# Nanobody replacements against Piscirickettsia ribosome hibernation promoting factor

The nanobody covered a patch of Piscirickettsia ribosome hibernation promoting factor where loops, helices and strands meet, mixing hydrophobic side chains with charged and polar groups.

Target sequence: MQVTVTGHHIPLSHSLRNFTKQKLGKLSQHSEEILHADVVLTHQSGRNKAEVKVAIPGHNLVSHANGRDMYHILSLAISKVTKQLVKVKEKRTTRRTQAHTITTEDSEQS

Starting nanobody: QVQLVESGGGLVQPGRSLRLSCAASGYDLGYGNVAWYRQAPGKQRELVASIDSGGSTKYADSVKGRFTISRDNGKNTVYLQMNSLKPEDTAVYYCNVGEGEYWGQGTQVTVSS

This is the structural model for those sequences.
Amino acid sequence: MQVTVTGHHIPLSHSLRNFTKQKLGKLSQHSEEILHADVVLTHQSGRNKAEVKVAIPGHNLVSHANGRDMYHILSLAISKVTKQLVKVKEKRTTRRTQAHTITTEDSEQS
Amino acid sequence: QVQLVESGGGLVQPGRSLRLSCAASGYDLGYGNVAWYRQAPGKQRELVASIDSGGSTKYADSVKGRFTISRDNGKNTVYLQMNSLKPEDTAVYYCNVGEGEYWGQGTQVTVSS
């Protein structure tokens, strides 16, 4: 899995970069099909934003989080994309085992 | 590998001052919201002061004008200056980052005659 971490308007500290890579590395526990993960961190005037993009075959998953603690919002954004990964895997498994029951999306995942 | 270490607690007489320190490793306090909480025996843990990544501060009403939170990004350390201490300030003081996710071990402050 290829990982890229980019700071927008911030120099990334060693600890923030390492924290991000460690959190992203855990995504492989949920899918072996991850092609790459890209994170953009923005810090301006005490406002923090994290954007996480995860590419798998047939899907590009994206999440965002904002807040006053960069480490917290990064964890939130990664958690959101992790839920999307799990949901995609569940739909693929359902199609292989019960094709006649795949008629609607109706997922409650946020 | 986020670690927080509080220090500077002790036993002091009412009216005296203490300065607490919270040193972080694996966490850059310049991008964090750092908070001091305290907990007296038999009571709920309560927010004392916080400082966000932009330098904005908040204080509990009970400590306004007496306590000051500050940050030294070069030392990756946050301080709580506690002036005019009262017996009611007696508690274990905890440093917190990550919006409740990471906590130090705490440092005891006892204000007694």

Numbering runs sequentially along each chain, without an antibody scheme. All structures were computer models, and every binding effect was predicted from them rather than measured. Each variant was built on the best design so far, the incumbent, and compared with it.

## G98R

Compared with the incumbent, the binder carrying G98R showed a large predicted loss of affinity. In CDR3, the backbone of Gly98 had hydrogen-bonded to the target's Asp69 and His72. With arginine, no reliable binding arrangement emerged, suggesting that this close approach left little room for a side chain.

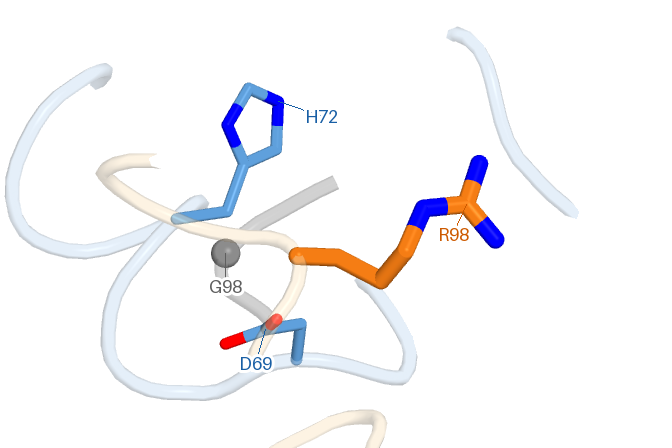
G98R beside target Asp69 and His72, with the old side chain gray, the new one orange and target residues blue. Throughout, dashed lines are the polar contacts of just the one model drawn; only those that persist from model to model count as bonds in the text.

## S53Y+G98R

The S53Y+G98R variant was predicted to perform far worse than the incumbent. Ser53 in CDR2 had hydrogen-bonded to target Asn48 and the backbone of Gly46 and Arg68. The variant could not be placed with confidence, but G98R alone had done the same, so the tyrosine's effect remained unknown.

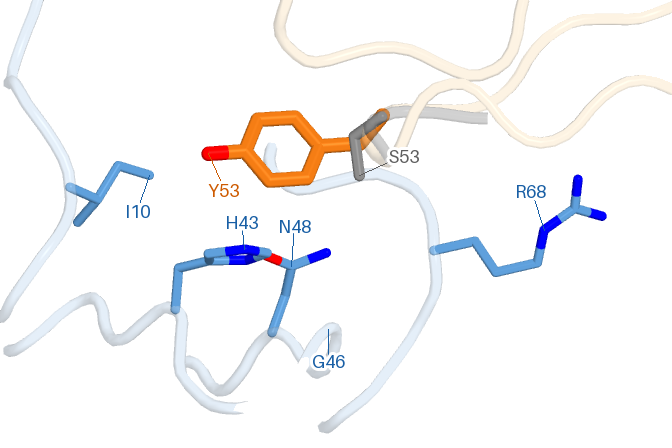
S53Y near target His43, Gly46, Asn48 and Arg68.

## S53D

S53D brought a steep drop in predicted affinity and left the binding mode uncertain. A serine hydroxyl can donate a hydrogen bond to a backbone carbonyl, whereas the larger, charged aspartate normally only accepts. Either size or chemistry could have upset this polar site.

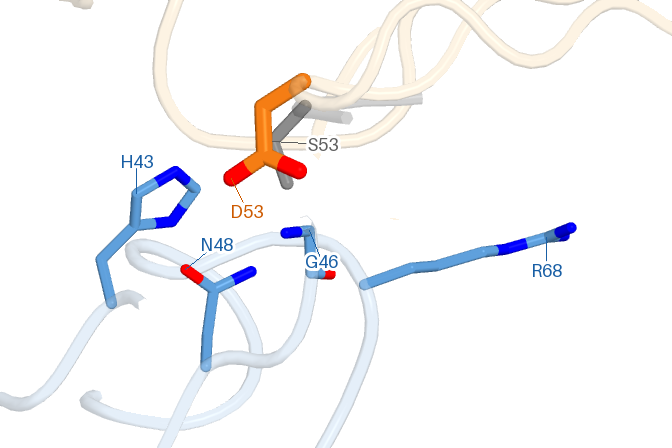
S53D overlaid on the incumbent's pose, near target Gly46, Asn48 and Arg68.

## N33D+G98N

The binder carrying N33D+G98N lost much of the incumbent's predicted affinity. Asn33 in CDR1 had rested against target Arg68 and, like Gly98, bonded to Asp69 through its backbone. No dependable complex was obtained. Charge repulsion from Asp69 or crowding at position 98 might have been responsible.

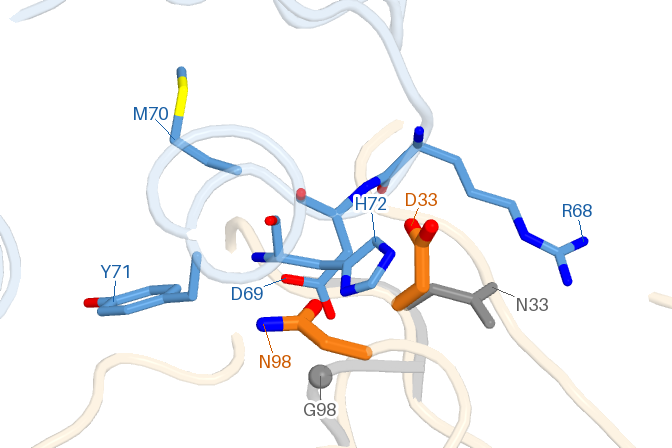
N33D+G98N overlaid on the incumbent's pose, beside target Arg68, Asp69 and His72.

## Y102F

The Y102F variant was predicted to perform on par with the incumbent and was not kept. Tyr102 in CDR3 had only grazed target Phe19 and Lys23. Phenylalanine settled against Phe19, and the binder's Asp28 gained a backbone hydrogen bond to target Ser15. The hydroxyl appeared dispensable.

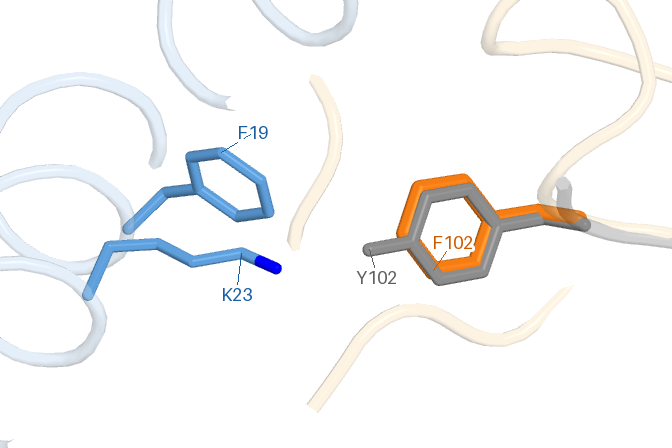
Y102F beside target Phe19 and Lys23.

## Y31F

Y31F left predicted affinity about level, so the incumbent stayed. Tyr31 in CDR1 had nestled against target Ile10, Leu16 and His43, hydrogen-bonding to the Pro11 backbone and, backbone to backbone, with Met70. Phenylalanine gave up the Pro11 bond but added packing on Met70, while binder Asp28 gained a backbone bond to Ser15. These changes may have offset one another.

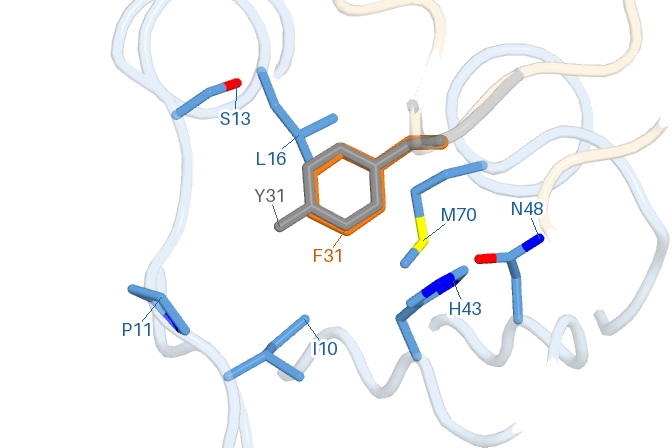
Y31F among target Ile10, Pro11, Leu16, His43 and Met70.

## G98N+E99N

With G98N+E99N, the binder showed a large loss of predicted affinity and no credible placement. Glu99 in CDR3 had formed a salt bridge with target Arg68 and lain against Asp69 and His72. The replacements could not be separated, although the result again fitted a need for glycine at position 98.

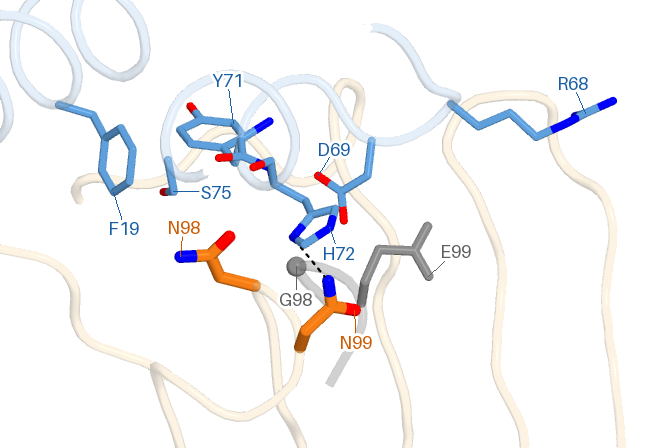
G98N+E99N near target Arg68, Asp69 and His72.

## N33Y+D52S

The N33Y+D52S variant roughly matched the incumbent in the predictions and was set aside. Tyr33 preserved the contact with target Arg68 and the backbone bond to Asp69, adding a hydrogen bond to Arg68. In CDR2, Ser52 made no lasting contact where aspartate had brushed Arg68, and Ser53 lost its bond to target Gly46. Gains and losses seemed to cancel.

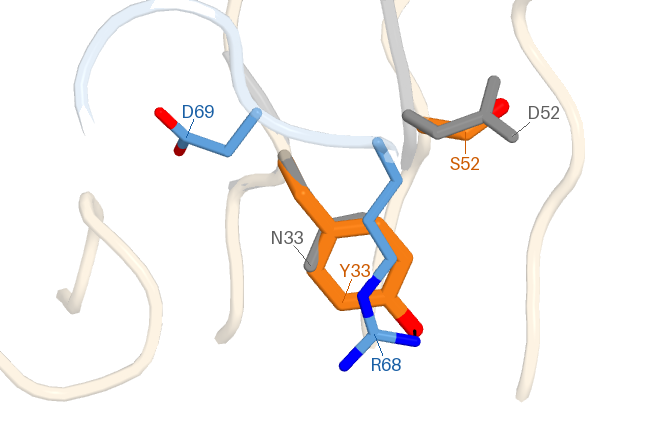
N33Y+D52S beside target Arg68 and Asp69.

## Y27R+D28N

Y27R+D28N sharply lowered predicted affinity, and no trustworthy pose was found. Both original CDR1 residues had leaned on target Tyr71. Tyr27 had also hydrogen-bonded to Asp69, and Asp28 to Ser13 and, through its backbone, to Tyr71. Losing the ring, the carboxylate or both probably disrupted this cluster.

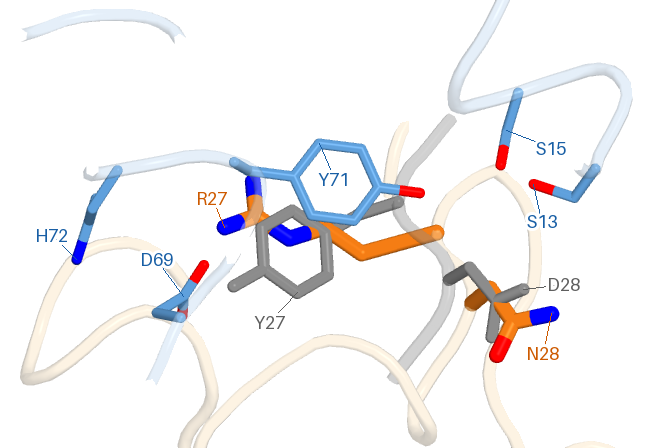
Y27R+D28N near target Ser13, Asp69 and Tyr71.

## E99R

Relative to the incumbent, the binder carrying E99R showed a loss of predicted affinity. Arginine traded the salt bridge with target Arg68 for one with Asp69 and still touched His72, while binder Tyr31 gained contact with Tyr71. However, binder Tyr27 and Gly98 both lost their hydrogen bonds to Asp69. The new pairing may have cost more than it supplied.

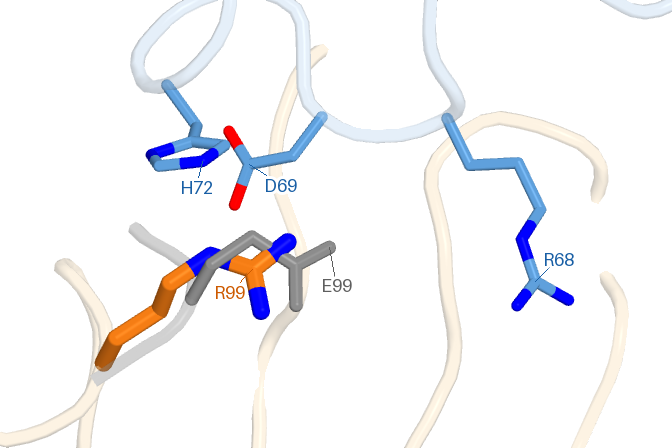
E99R beside target Arg68, Asp69 and His72.

## G30E+Y31W

The G30E+Y31W variant was predicted to outperform the incumbent and replaced it. Gly30 had skimmed target His43, and glutamate found no stable partner. Trp31 lay against Ile10, Pro11 and His43 and kept the backbone bond with Met70, but lost the Leu16 contact and the Pro11 hydrogen bond.

Elsewhere, binder Asp28 gained hydrogen bonds to target Ser15 and Tyr71, Asn33 packed against Asp69, and Ser53 lost its bond to Gly46. The broader indole may have reseated CDR1 favorably, but neither replacement was tested alone.

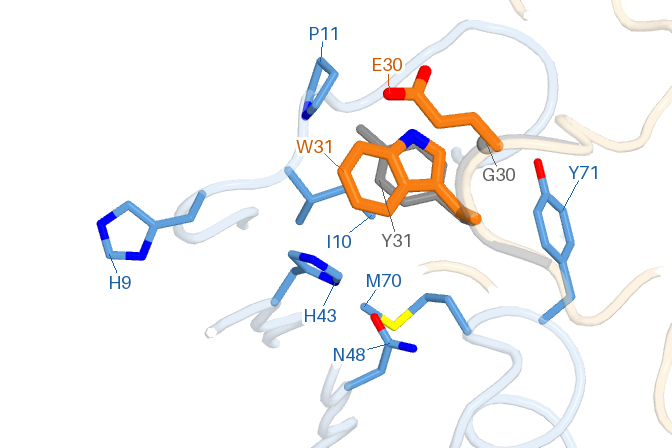
G30E+Y31W near target Ile10, Pro11, His43 and Met70.

## Y27V+Y102F

Y27V+Y102F produced a large fall in predicted affinity, with no convincing complex. Tyr27 had engaged target Asp69 and Tyr71, and Tyr102 by now rested on Phe19. Because Y102F had been neutral in the starting design, the likelier cause was valine, which lacks tyrosine's reach and hydroxyl.

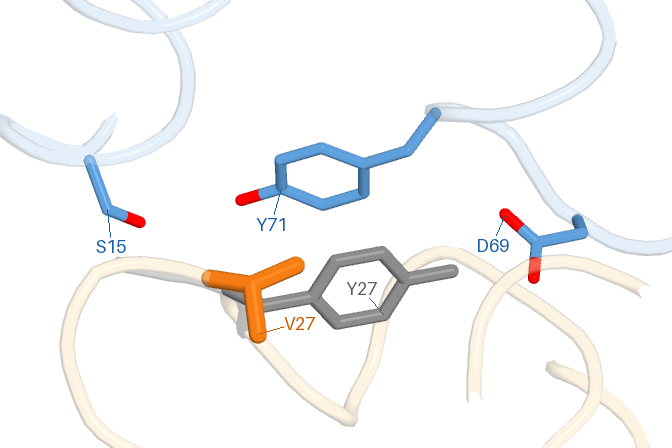
Y27V overlaid on the incumbent's pose, near target Ser15, Asp69 and Tyr71.

## G32E+D52I

The binder carrying G32E+D52I was predicted to bind far more weakly than the incumbent, and its position was unresolved. Gly32 in CDR1 had lightly touched target Arg68 and Asp69, while Asp52 lay against Arg68. Glutamate may have crowded or repelled Asp69, and isoleucine removed a charge complementary to Arg68.

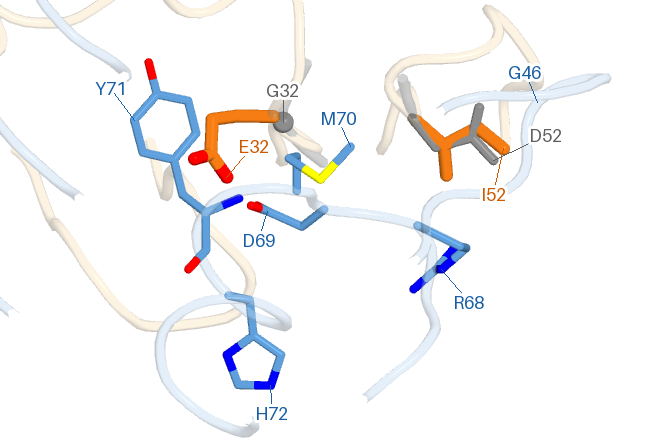
G32E+D52I overlaid on the incumbent's pose, beside target Arg68 and Asp69.

## S53N

The S53N variant fared far worse than the incumbent in the predictions. Asparagine hydrogen-bonded to target His43 and Asn48 but lost serine's bonds to the Arg68 backbone, and binder Asn33 lost its packing against Asp69. Since this neutral residue was also costly, aspartate's charge seemed an incomplete explanation for S53D; the site apparently favored serine's small size.

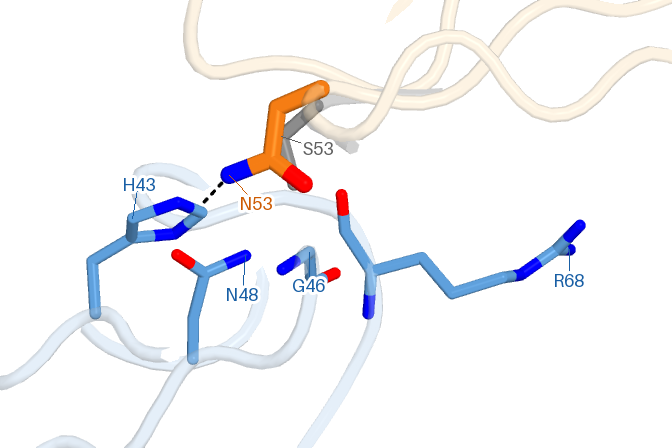
S53N among target His43, Gly46, Asn48 and Arg68.

## G26N+W31R

G26N+W31R cut predicted affinity heavily. Position 26 in CDR1 stayed marginal, grazing target Ser15 but no longer Tyr71. Arg31 kept the Ile10 contact and Met70 backbone bond and hydrogen-bonded to the Pro11 backbone, but lost tryptophan's packing on Pro11 and His43. Binder Val2 and Asp28 also stopped packing against Phe19 and Tyr71, respectively. A charged chain probably suited this site poorly, though G26N may have contributed.

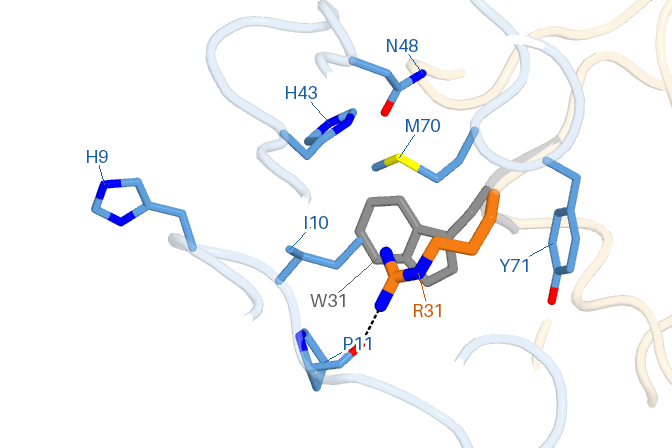
W31R among target Ile10, Pro11, His43 and Met70.

## Y102D

Against the incumbent, the binder carrying Y102D showed a large predicted loss of affinity and could not be reliably positioned. Aspartate put a short, charged group where a ring had met target Phe19. Together with the neutral Y102F result, this suggested that the ring mattered.

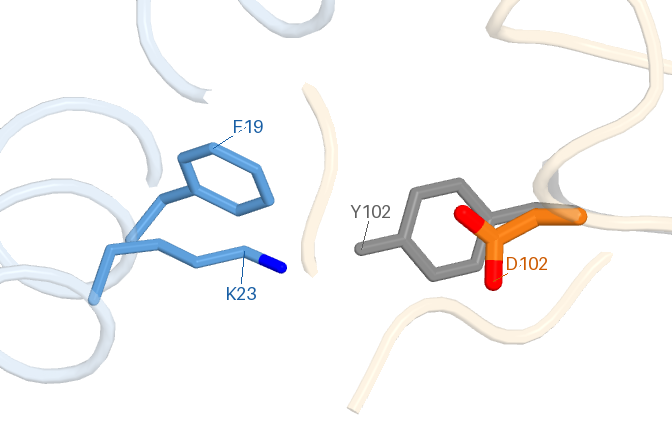
Y102D overlaid on the incumbent's pose, beside target Phe19 and Lys23.

## E99Y

The E99Y variant was predicted to perform better than the incumbent and took its place. Glutamate had paired with target Arg68 and touched His72; tyrosine gave up that salt bridge and lay against both Asp69 and His72. A broad, uncharged ring apparently suited this surface better than either charged residue.

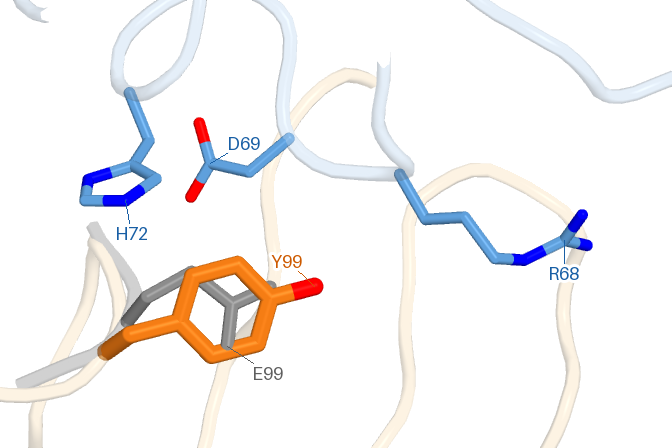
E99Y beside target Arg68, Asp69 and His72.

## D28G+G32D

D28G+G32D caused a severe drop in predicted affinity, with no well-defined complex. Glycine removed the side chain that had hydrogen-bonded to target Ser13, Ser15 and Tyr71, while aspartate added bulk and negative charge near Asp69. Either could have accounted for the result.

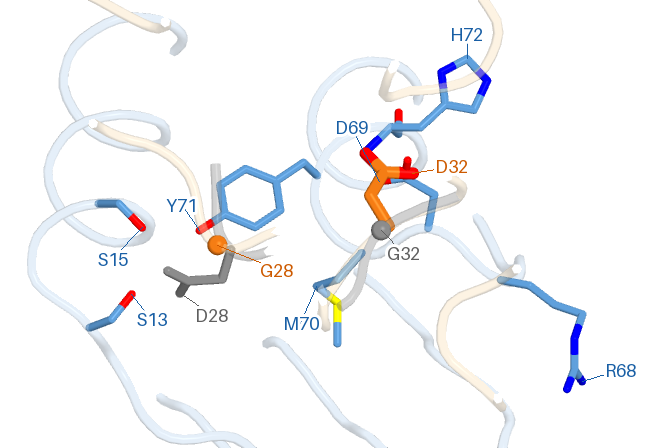
D28G+G32D overlaid on the incumbent's pose, near target Ser13, Ser15, Asp69 and Tyr71.

## The design carrying G30E+Y31W+E99Y

The best design combined G30E, Y31W and E99Y. It was predicted to bind far better than the starting nanobody, with moderate confidence in the modelled interface.

Final nanobody: QVQLVESGGGLVQPGRSLRLSCAASGYDLEWGNVAWYRQAPGKQRELVASIDSGGSTKYADSVKGRFTISRDNGKNTVYLQMNSLKPEDTAVYYCNVGYGEYWGQGTQVTVSS

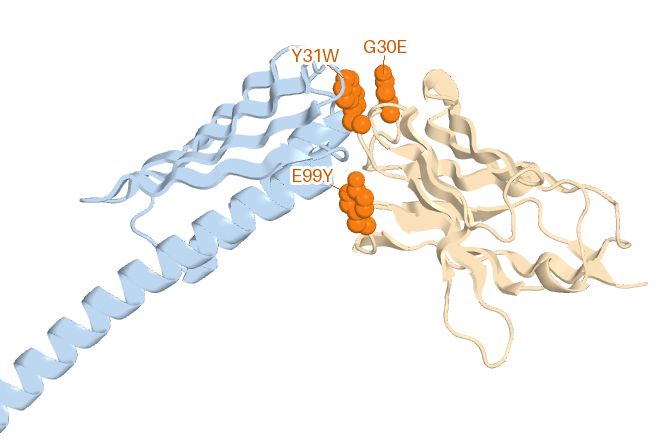
The final complex, with the target pale blue, the binder pale orange and side chains that differ from the start as orange spheres.

## What the predictions favored

The interface centered on the target's Arg68 to His72 stretch, held by the backbones of binder residues 31, 33, 53 and 98. The predictions favored an aromatic residue at binder position 31 against target Ile10, Pro11 and His43, best as tryptophan alongside Glu30. They also favored tyrosine at 99 against Asp69 and His72, and a ring at 102 against Phe19.

Binder Ser53 and Gly98 appeared to need to stay small. Tyr27, Asp28 and Gly32 also seemed worth preserving, though they were only changed in pairs. The final model had salt bridges from binder Asp52 to target Arg68 and from Glu101 to Lys23, neither tested in isolation.

The changes to avoid were larger side chains at 53 or 98, arginine at 99 and probably 31, and aspartate at 102. A new salt bridge or hydrogen bond did not raise predicted affinity when it came at the expense of the bonds around target Arg68 and Asp69.